Reading a minibinder interface one mutant at a time

A tyrosine sits in a loop of this bacterial target, a putative restriction endonuclease domain-containing protein, where the starting minibinder met it with both greasy side chains and a hydrogen bond. The rest of the site takes in more of that loop and a nearby strand. Everything said here about binding, structures and outcomes alike, comes from computational prediction and was not measured.

Target sequence: MEWSQILADPSLRDLPYKIETNGYGQIVMSPASNSHGDRQVAIATLLGRLLPEGRAMVECSIGTPSGVKVPDVAWRSRAFLDAHTGEDPYSRAPEVCVEVLSPSNTTQEIDEKRRLYFEAGALEVWLCSADGEMAYYGPAGRLERSGLAPDAPASITLD

Starting design, 94 residues: MTISAGRANESGLLAFLKNLGIALEQFKNDKKFKIAVMLTENGIYIVVNIDEEDKKILKKHAKRKKGKLAFVEAETEEEAIEKAEKAIEKLKKQ

In silico complex, binder last:
Amino acid sequence: MEWSQILADPSLRDLPYKIETNGYGQIVMSPASNSHGDRQVAIATLLGRLLPEGRAMVECSIGTPSGVKVPDVAWRSRAFLDAHTGEDPYSRAPEVCVEVLSPSNTTQEIDEKRRLYFEAGALEVWLCSADGEMAYYGPAGRLERSGLAPDAPASITLD
Amino acid sequence: MTISAGRANESGLLAFLKNLGIALEQFKNDKKFKIAVMLTENGIYIVVNIDEEDKKILKKHAKRKKGKLAFVEAETEEEAIEKAEKAIEKLKKQ
Repeated sequence: MEWSQILADPSLRDLPYKIETNGYGQIVMSPASNSHGDRQVAIATLLGRLLPEGRAMVECSIGTPSGVKVPDVAWRSRAFLDAHTGEDPYSRAPEVCVEVLSPSNTTQEIDEKRRLYFEAGALEVWLCSADGEMAYYGPAGRLERSGLAPDAPASITLD
Repeated sequence: MTISAGRANESGLLAFLKNLGIALEQFKNDKKFKIAVMLTENGIYIVVNIDEEDKKILKKHAKRKKGKLAFVEAETEEEAIEKAEKAIEKLKKQ
């Protein structure tokens, strides 16, 4: 089933789950909470402030060899936006891809997504833990701070 | 939760059963396979790796969409595929 068919299917869209696919063409659904959504918006706002030369979005779709993956937040440069106008899913990863973790995520799942985003062209991957702790990654591994946004904080608070 | 999704005609059932086998293959080593079969006007959906909260969500969704729903548990992949096929046929007859 193609991504456009999944997006258009009312039997799937009305379920309260984030939708992705895997390398077998299967639909993978993940639950979301209100605090997860709050963190998505907080991080999108942060990216917009720290990197004003581009645009943040929530739940960005990226085509990968292992299916369509949907980072919780993404930041796209002006060049990326110009090059990928109208794509859904995007054929490359935005420069910054963010996962907001929940207790149900496994280390293996997150390591694989990080690998896929870098293979698809991301410059950095950010992880926000369930309690708001931030981790920043480049292609070579974990960073002490974001190279793209050095002022990005060690933690995200919602209050 | 993983959905093997598609719109079935009569010739499409083998594709759904193959996709179900693939979905079950990715499943962690639990003692039981917990599956929902949902028939809607948009197609047949086979959902694996469901918990009790997923069942509540799927029941509410099927009622809202006037879809037909069955839950199946099995201890082996072969049993799961067989029970899913029987559930599809039973739901089509209602």

In the starting model, the binder's N-terminus ran alongside the target strand, with backbone hydrogen bonds from binder Met1 to target Met29 and from binder Ile3 to target Ile27. The binder's first helix touched target Tyr24, while its second and third strands and second helix faced the target loop from Asp9 to Tyr17. Each mutant was made from the best design so far, called the parent, and compared with it. All substitutions are in the binder.

Mutant 1. K28R+N42L was predicted to be neutral. Binder position 28, in a loop, had no stable contact with the target as either lysine or arginine. In another loop, binder Asn42 had hydrogen bonded to target Ser11, whereas leucine rested against target Pro10. Elsewhere, binder Arg7 gained a salt bridge to target Asp9, and some packing on target Asp14 disappeared. Gains and losses may have cancelled, and the starting design remained the parent.

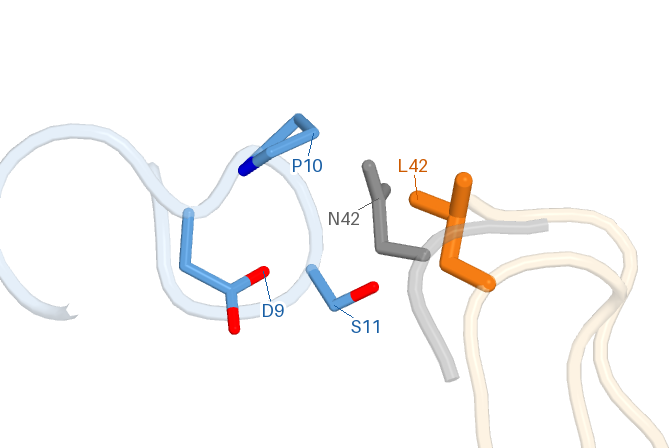
N42L is shown with the old side chain in gray, the new one in orange, and target Asp9, Pro10 and Ser11 in blue. In every panel, a dashed line is a polar contact in that particular model; the text counts only contacts that most of the models share.

Mutant 2. M1F+I57Y was strongly disfavored by the calculation. Binder Met1 had lain against target Tyr17 and Met29, and Ile57, on the binder's second helix, against target Pro16 and Tyr17. The mutant could not be placed reliably on the target. Two new aromatic rings may have crowded target Tyr17, though neither can be blamed individually.

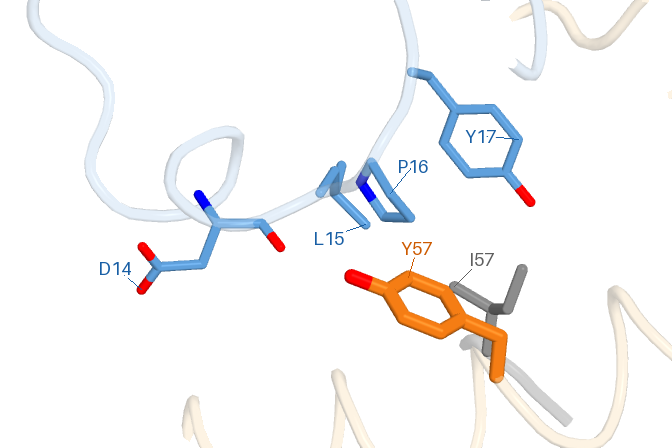
I57Y is shown beside target Asp14, Leu15, Pro16 and Tyr17.

Mutant 3. N19E+Q26M was predicted to be deleterious. Both positions lie on the binder's first helix, where Asn19 had grazed target Gln26 and the binder's own Gln26 had grazed target Tyr24. The substitutions added a charge and removed a polar amide, and the resulting binding mode was uncertain. Such light contacts do not explain the loss.

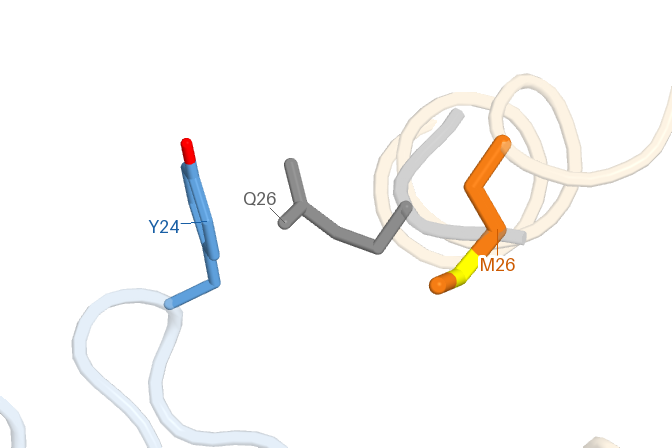
Q26M is shown near target Tyr24, with the mutant laid onto the parent's pose.

Mutant 4. The calculation disfavored Y45I. From the binder's third strand, Tyr45 had hydrogen bonded to target Asp9 and pressed against target Asp9, Ser11 and Leu12. No dependable pose emerged with isoleucine. Being shorter and lacking a hydroxyl, it probably could not reproduce that combination of reach and polarity.

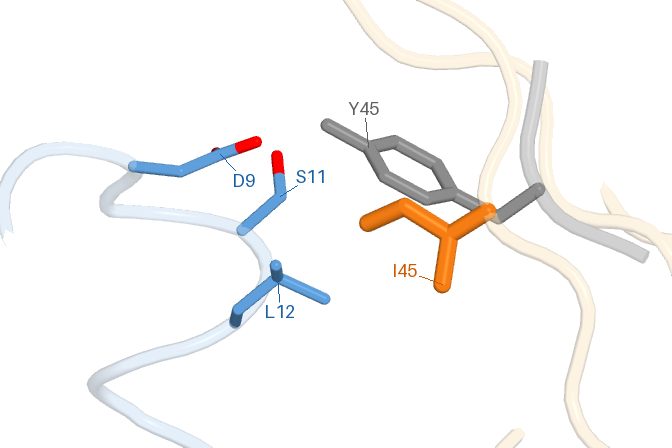
Y45I is overlaid on the parent's pose, with target Asp9, Ser11 and Leu12.

Mutant 5. M1W+I57Y was predicted to be strongly deleterious. As in mutant 2, rings replaced the binder methionine and isoleucine that had flanked target Tyr17, and the model settled on no clear arrangement. The shared I57Y is a natural suspect, but both mutants also enlarged binder position 1, so the cause stayed open.

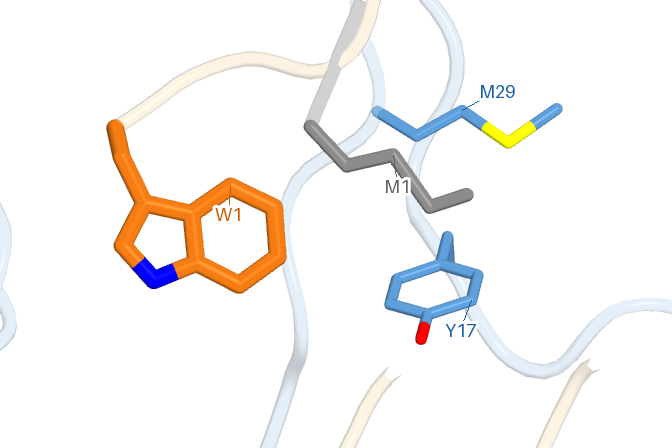
M1W is superimposed on the parent's pose, next to target Tyr17 and Met29.

Mutant 6. The calculation strongly disfavored A23Q+L58K. Binder Ala23, on the first helix, had only brushed target Gln26, and binder Leu58, on the second, had just reached target Leu15. The new contacts could not be read with confidence. A charge beside a hydrophobic target residue could be costly, as could a longer side chain at binder position 23.

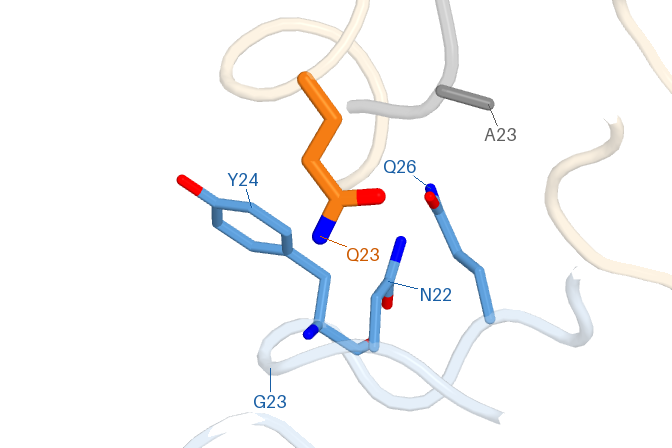
A23Q is laid onto the parent's pose, among target Asn22, Gly23, Tyr24 and Gln26.

Mutant 7. For D54Y, the predicted effect was strongly deleterious. Asp54, on the binder's second helix, had hydrogen bonded to target Tyr17, and the mutant had no trustworthy placement. A carboxylate is a compact, effective acceptor for a tyrosine hydroxyl. Swapping it for a large ring probably sacrificed that pairing and may also have caused crowding.

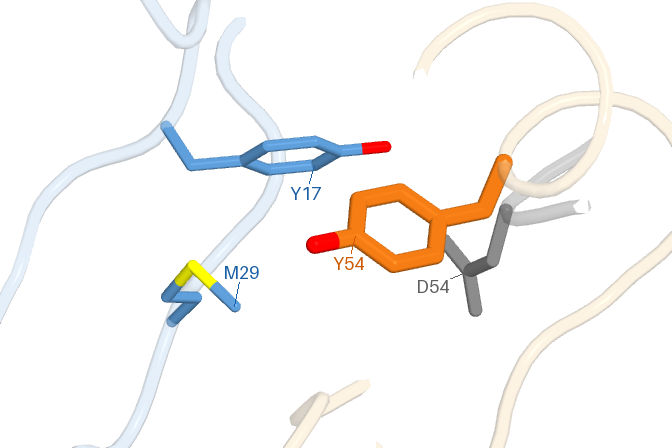
D54Y is shown with target Tyr17 and Met29.

Mutant 8. I57L+K65R was strongly disfavored. On the binder's second helix, Ile57 had contacted target Pro16 and Tyr17, while Lys65 had formed a salt bridge with target Asp14. The substitutions preserved hydrophobicity and charge, yet left the pose unresolved. Side-chain shape therefore seems to matter at one or both positions.

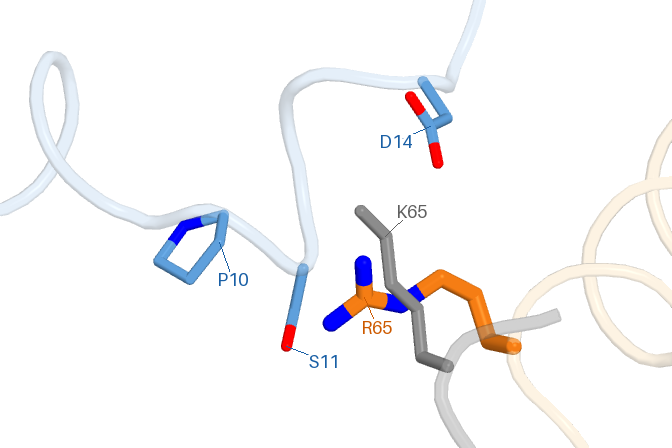
K65R is shown alongside target Pro10, Ser11 and Asp14.

Mutant 9. V47F was predicted to be strongly beneficial. Val47, on the binder's third strand, had made no lasting target contact, and phenylalanine only skimmed target Leu15. Binder Lys65, however, gained hydrogen bonds to the backbone of target Pro10 and Arg13 and packing against target Ser11, while packing on target Asp14 was lost. The ring's direct contact seems too slight to explain the gain, so it may have filled space that helped seat the target loop. This mutant became the parent.

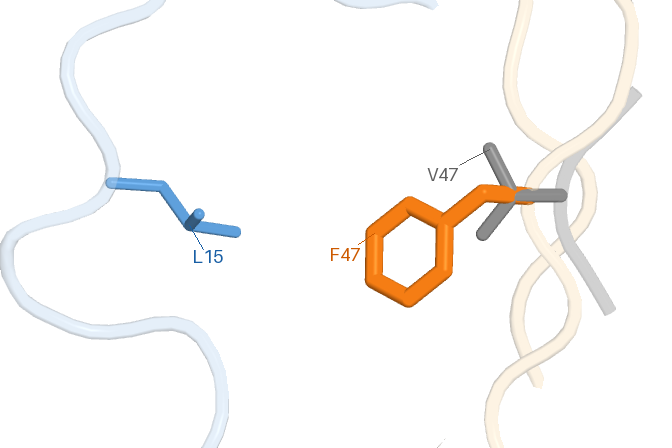
V47F is shown near target Leu15.

Mutant 10. N42G+F47R came out as strongly deleterious in the prediction. Binder Asn42 had touched target Pro10 and hydrogen bonded to target Ser11, and binder Phe47 had sat near target Leu15. The mutant gave no reliable complex. Since position 42 had tolerated leucine, a charge in the hydrophobic surroundings of position 47 is the likelier problem, although glycine could also have loosened the binder's loop.

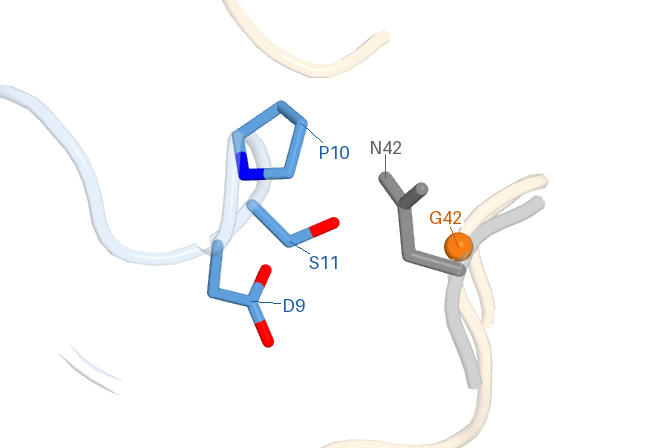
N42G is overlaid on the parent's pose, by target Asp9, Pro10 and Ser11.

Mutant 11. The calculation was indifferent to M1V. Binder Met1 had engaged target Tyr17 and Met29, whereas valine lightly touched target Pro31 and Ser104. The strand pairing slid by two residues, so that the backbone of binder Ile3 bonded to target Met29 and that of binder Ala5 to target Ile27. Binder Ile3 also took over the packing on target Tyr17, which may explain why the methionine was dispensable. The parent was kept.

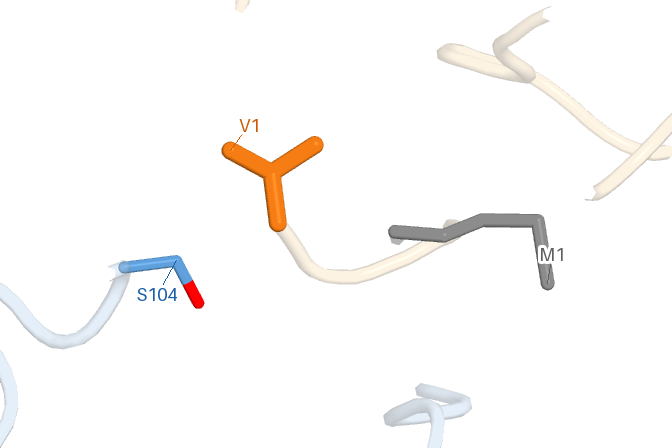
M1V is shown near target Ser104, with the parent laid onto the mutant's pose.

Mutant 12. Y45K was predicted to be deleterious. In place of the tyrosine's hydrogen bond to target Asp9, lysine made a salt bridge, and it also bonded to target Ser11 and still touched target Leu12. However, the ring's broader packing was gone, and binder Thr40 and Asn42 lost their hydrogen bonds to target Ser11. The new charge pair apparently did not repay the disruption around it.

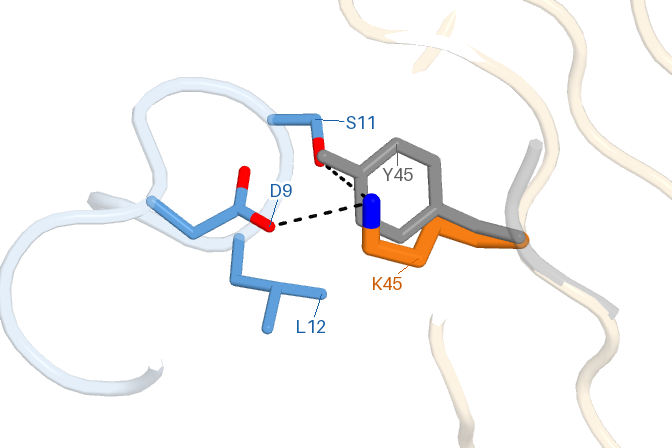
Y45K is shown with target Asp9, Ser11 and Leu12.

Mutant 13. Y45F was strongly disfavored by the calculation. Phenylalanine kept the packing on target Asp9, Ser11 and Leu12 but could not hydrogen bond to the aspartate. The binder's first strand also slid, much as it had without penalty in mutant 11. This points to the tyrosine hydroxyl as important. A nonpolar ring may cover the target carboxylate without offering it a partner, which would also explain why lysine cost less.

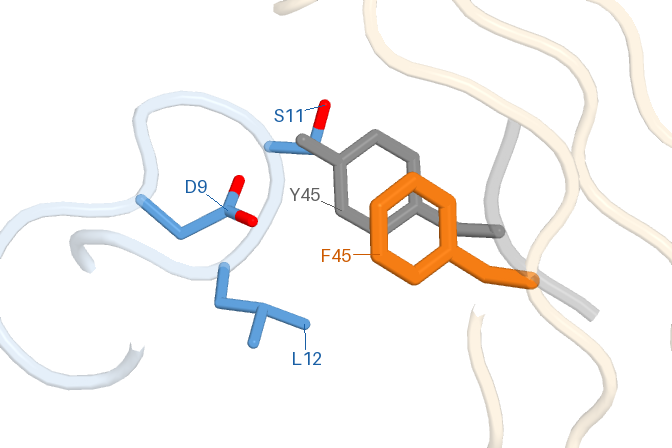
Y45F is shown facing target Asp9, Ser11 and Leu12.

Mutant 14. G6M+Y45F was predicted to be strongly deleterious. Gly6, on the binder's first strand, had no persistent target contact, while methionine reached target Gln26 and the strand took the shifted pairing. Binder Phe45 again lacked the hydrogen bond to target Asp9. Y45F alone had been enough for a large loss, and the added methionine did not rescue it.

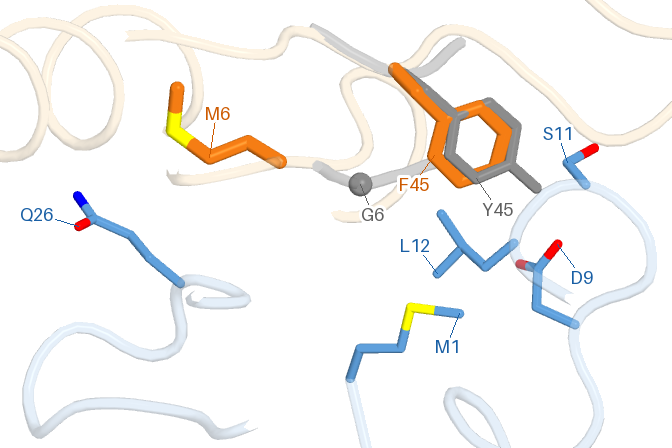
G6M+Y45F is shown with target Met1, Asp9, Ser11, Leu12 and Gln26.

Mutant 15. The calculation favored S4I+A23V. On the binder's first strand, Ser4 had lacked a steady partner, but isoleucine lay against target Gln26 and Val28. On the first helix, valine met target Tyr24, where alanine had only brushed target Gln26. The strand again adopted the shifted pairing, which had accompanied neutral and deleterious outcomes too. Added hydrophobic packing is thus a more plausible reason, though the credit cannot be divided. Both substitutions joined V47F in the new parent.

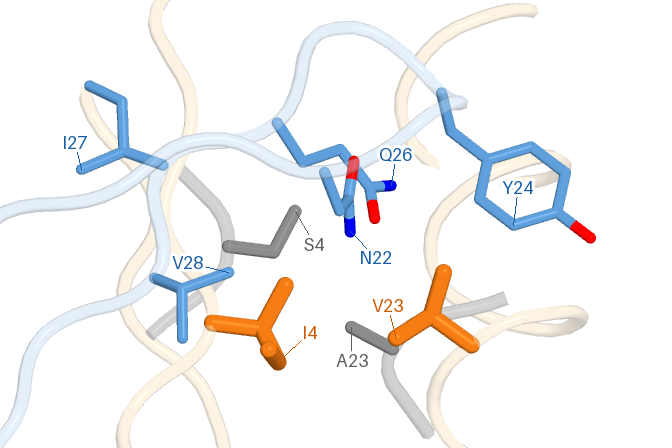
S4I+A23V is shown with target Asn22, Tyr24, Gln26, Ile27 and Val28, with the previous parent laid onto the new pose.

Mutant 16. G6F+L58F was predicted to be beneficial. Binder position 6 had no consistent target contact before or after. At binder position 58, the leucine's glancing contact with target Leu15 gave way to a ring nestled against target Leu15, Tyr17 and Met29. Binder Met38 also gained contact with target Ser11, while binder Val23 left target Tyr24. Filling the hydrophobic patch is the most visible explanation, but an indirect contribution from G6F cannot be excluded. Both were carried forward.

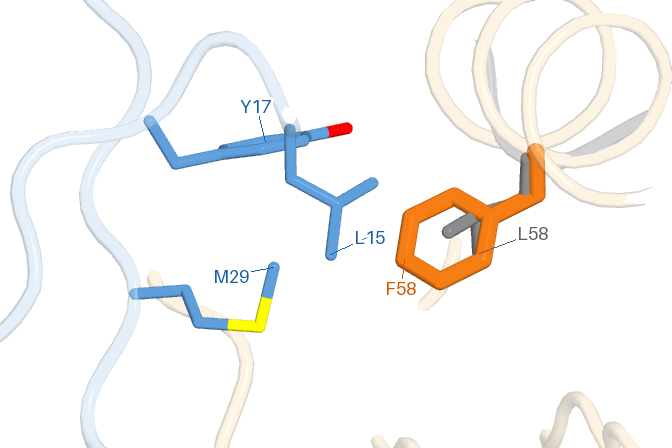
L58F is shown among target Leu15, Tyr17 and Met29.

Mutant 17. I3R+I4L was disfavored by the calculation. Binder Ile3 had packed against target Tyr17 and Met29. Arginine kept the packing and backbone bond with that methionine but traded the tyrosine for target Pro31. At binder position 4, contact moved from target Gln26 to Val28. Despite some new packing by binder Ala5 and Phe47, losing two strand-favoring, beta-branched residues or the tyrosine contact may have tipped the balance. The parent stayed.

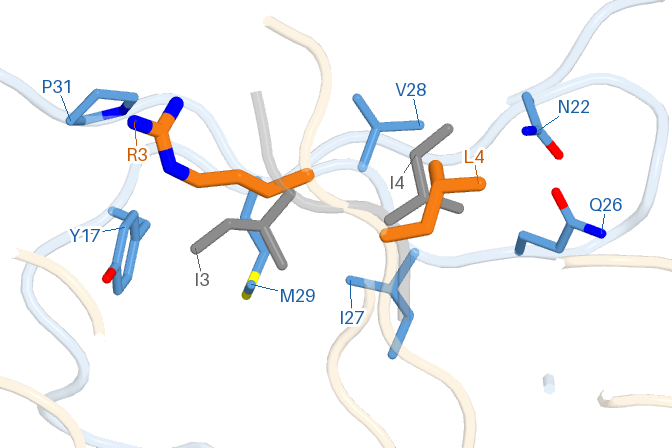
I3R+I4L is shown with target Tyr17, Asn22, Gln26 through Met29, and Pro31.

Mutant 18. V23R+T40S was predicted to be strongly deleterious. Binder Val23 had rested on target Gln26, whereas arginine leaned on target Tyr24. On the binder's second strand, serine kept Thr40's hydrogen bond to target Ser11 but, lacking the methyl group, lost the packing. Binder Arg7 also lost its salt bridge to target Asp9, and binder Lys65 its bond to the backbone of target Arg13. The pair may have unsettled the fit around the target loop, and it was not kept.

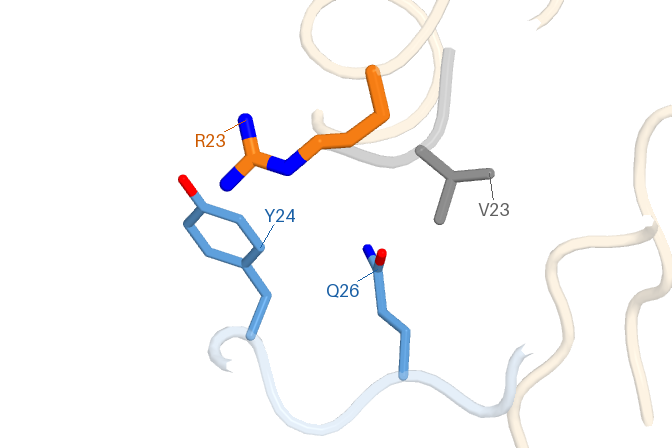
V23R is shown beside target Tyr24 and Gln26.

The best design overall was mutant 16, carrying S4I+G6F+A23V+V47F+L58F. The calculation strongly favored it over the start and modelled its interface with confidence.

Final design: MTIIAFRANESGLLAFLKNLGIVLEQFKNDKKFKIAVMLTENGIYIFVNIDEEDKKIFKKHAKRKKGKLAFVEAETEEEAIEKAEKAIEKLKKQ

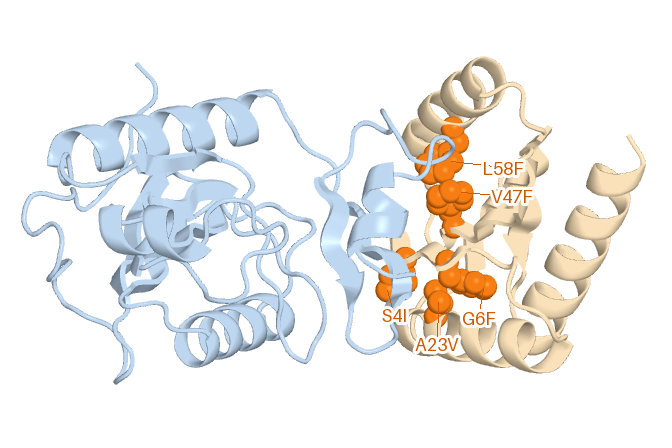
The whole final complex is shown with the target in pale blue, the binder in pale orange, and the side chains that differ from the start as orange spheres.

For this target, the predictions favor a binder that pairs with the strand, covers the neighboring hydrophobic patch and meets the loop with well-placed polar groups. Along the strand, the backbones of binder Ile3 and Ala5 bonded to target Met29 and Ile27, and the preferred design had beta-branched hydrophobic residues at binder positions 3, 4 and 23. The patch suited aromatic rings, with binder Phe47 against target Leu12 and Met29 in the final model and binder Phe58 against target Leu15, Tyr17 and Met29.

Around the loop, the predictions favor keeping binder Tyr45, hydroxyl included, for target Asp9, and binder Asp54 and Ile57 for target Tyr17. Binder Thr40, Asn42 and His61 supplied hydrogen bonds to target Ser11, while binder Lys65 engaged the loop backbone and target Asp14. The clearest things to avoid are replacing binder Tyr45 and putting a bulky ring at position 54. Paired substitutions also caution, less decisively, against altering binder Ile57 or placing positive charges at positions 3, 23, 47 and 58.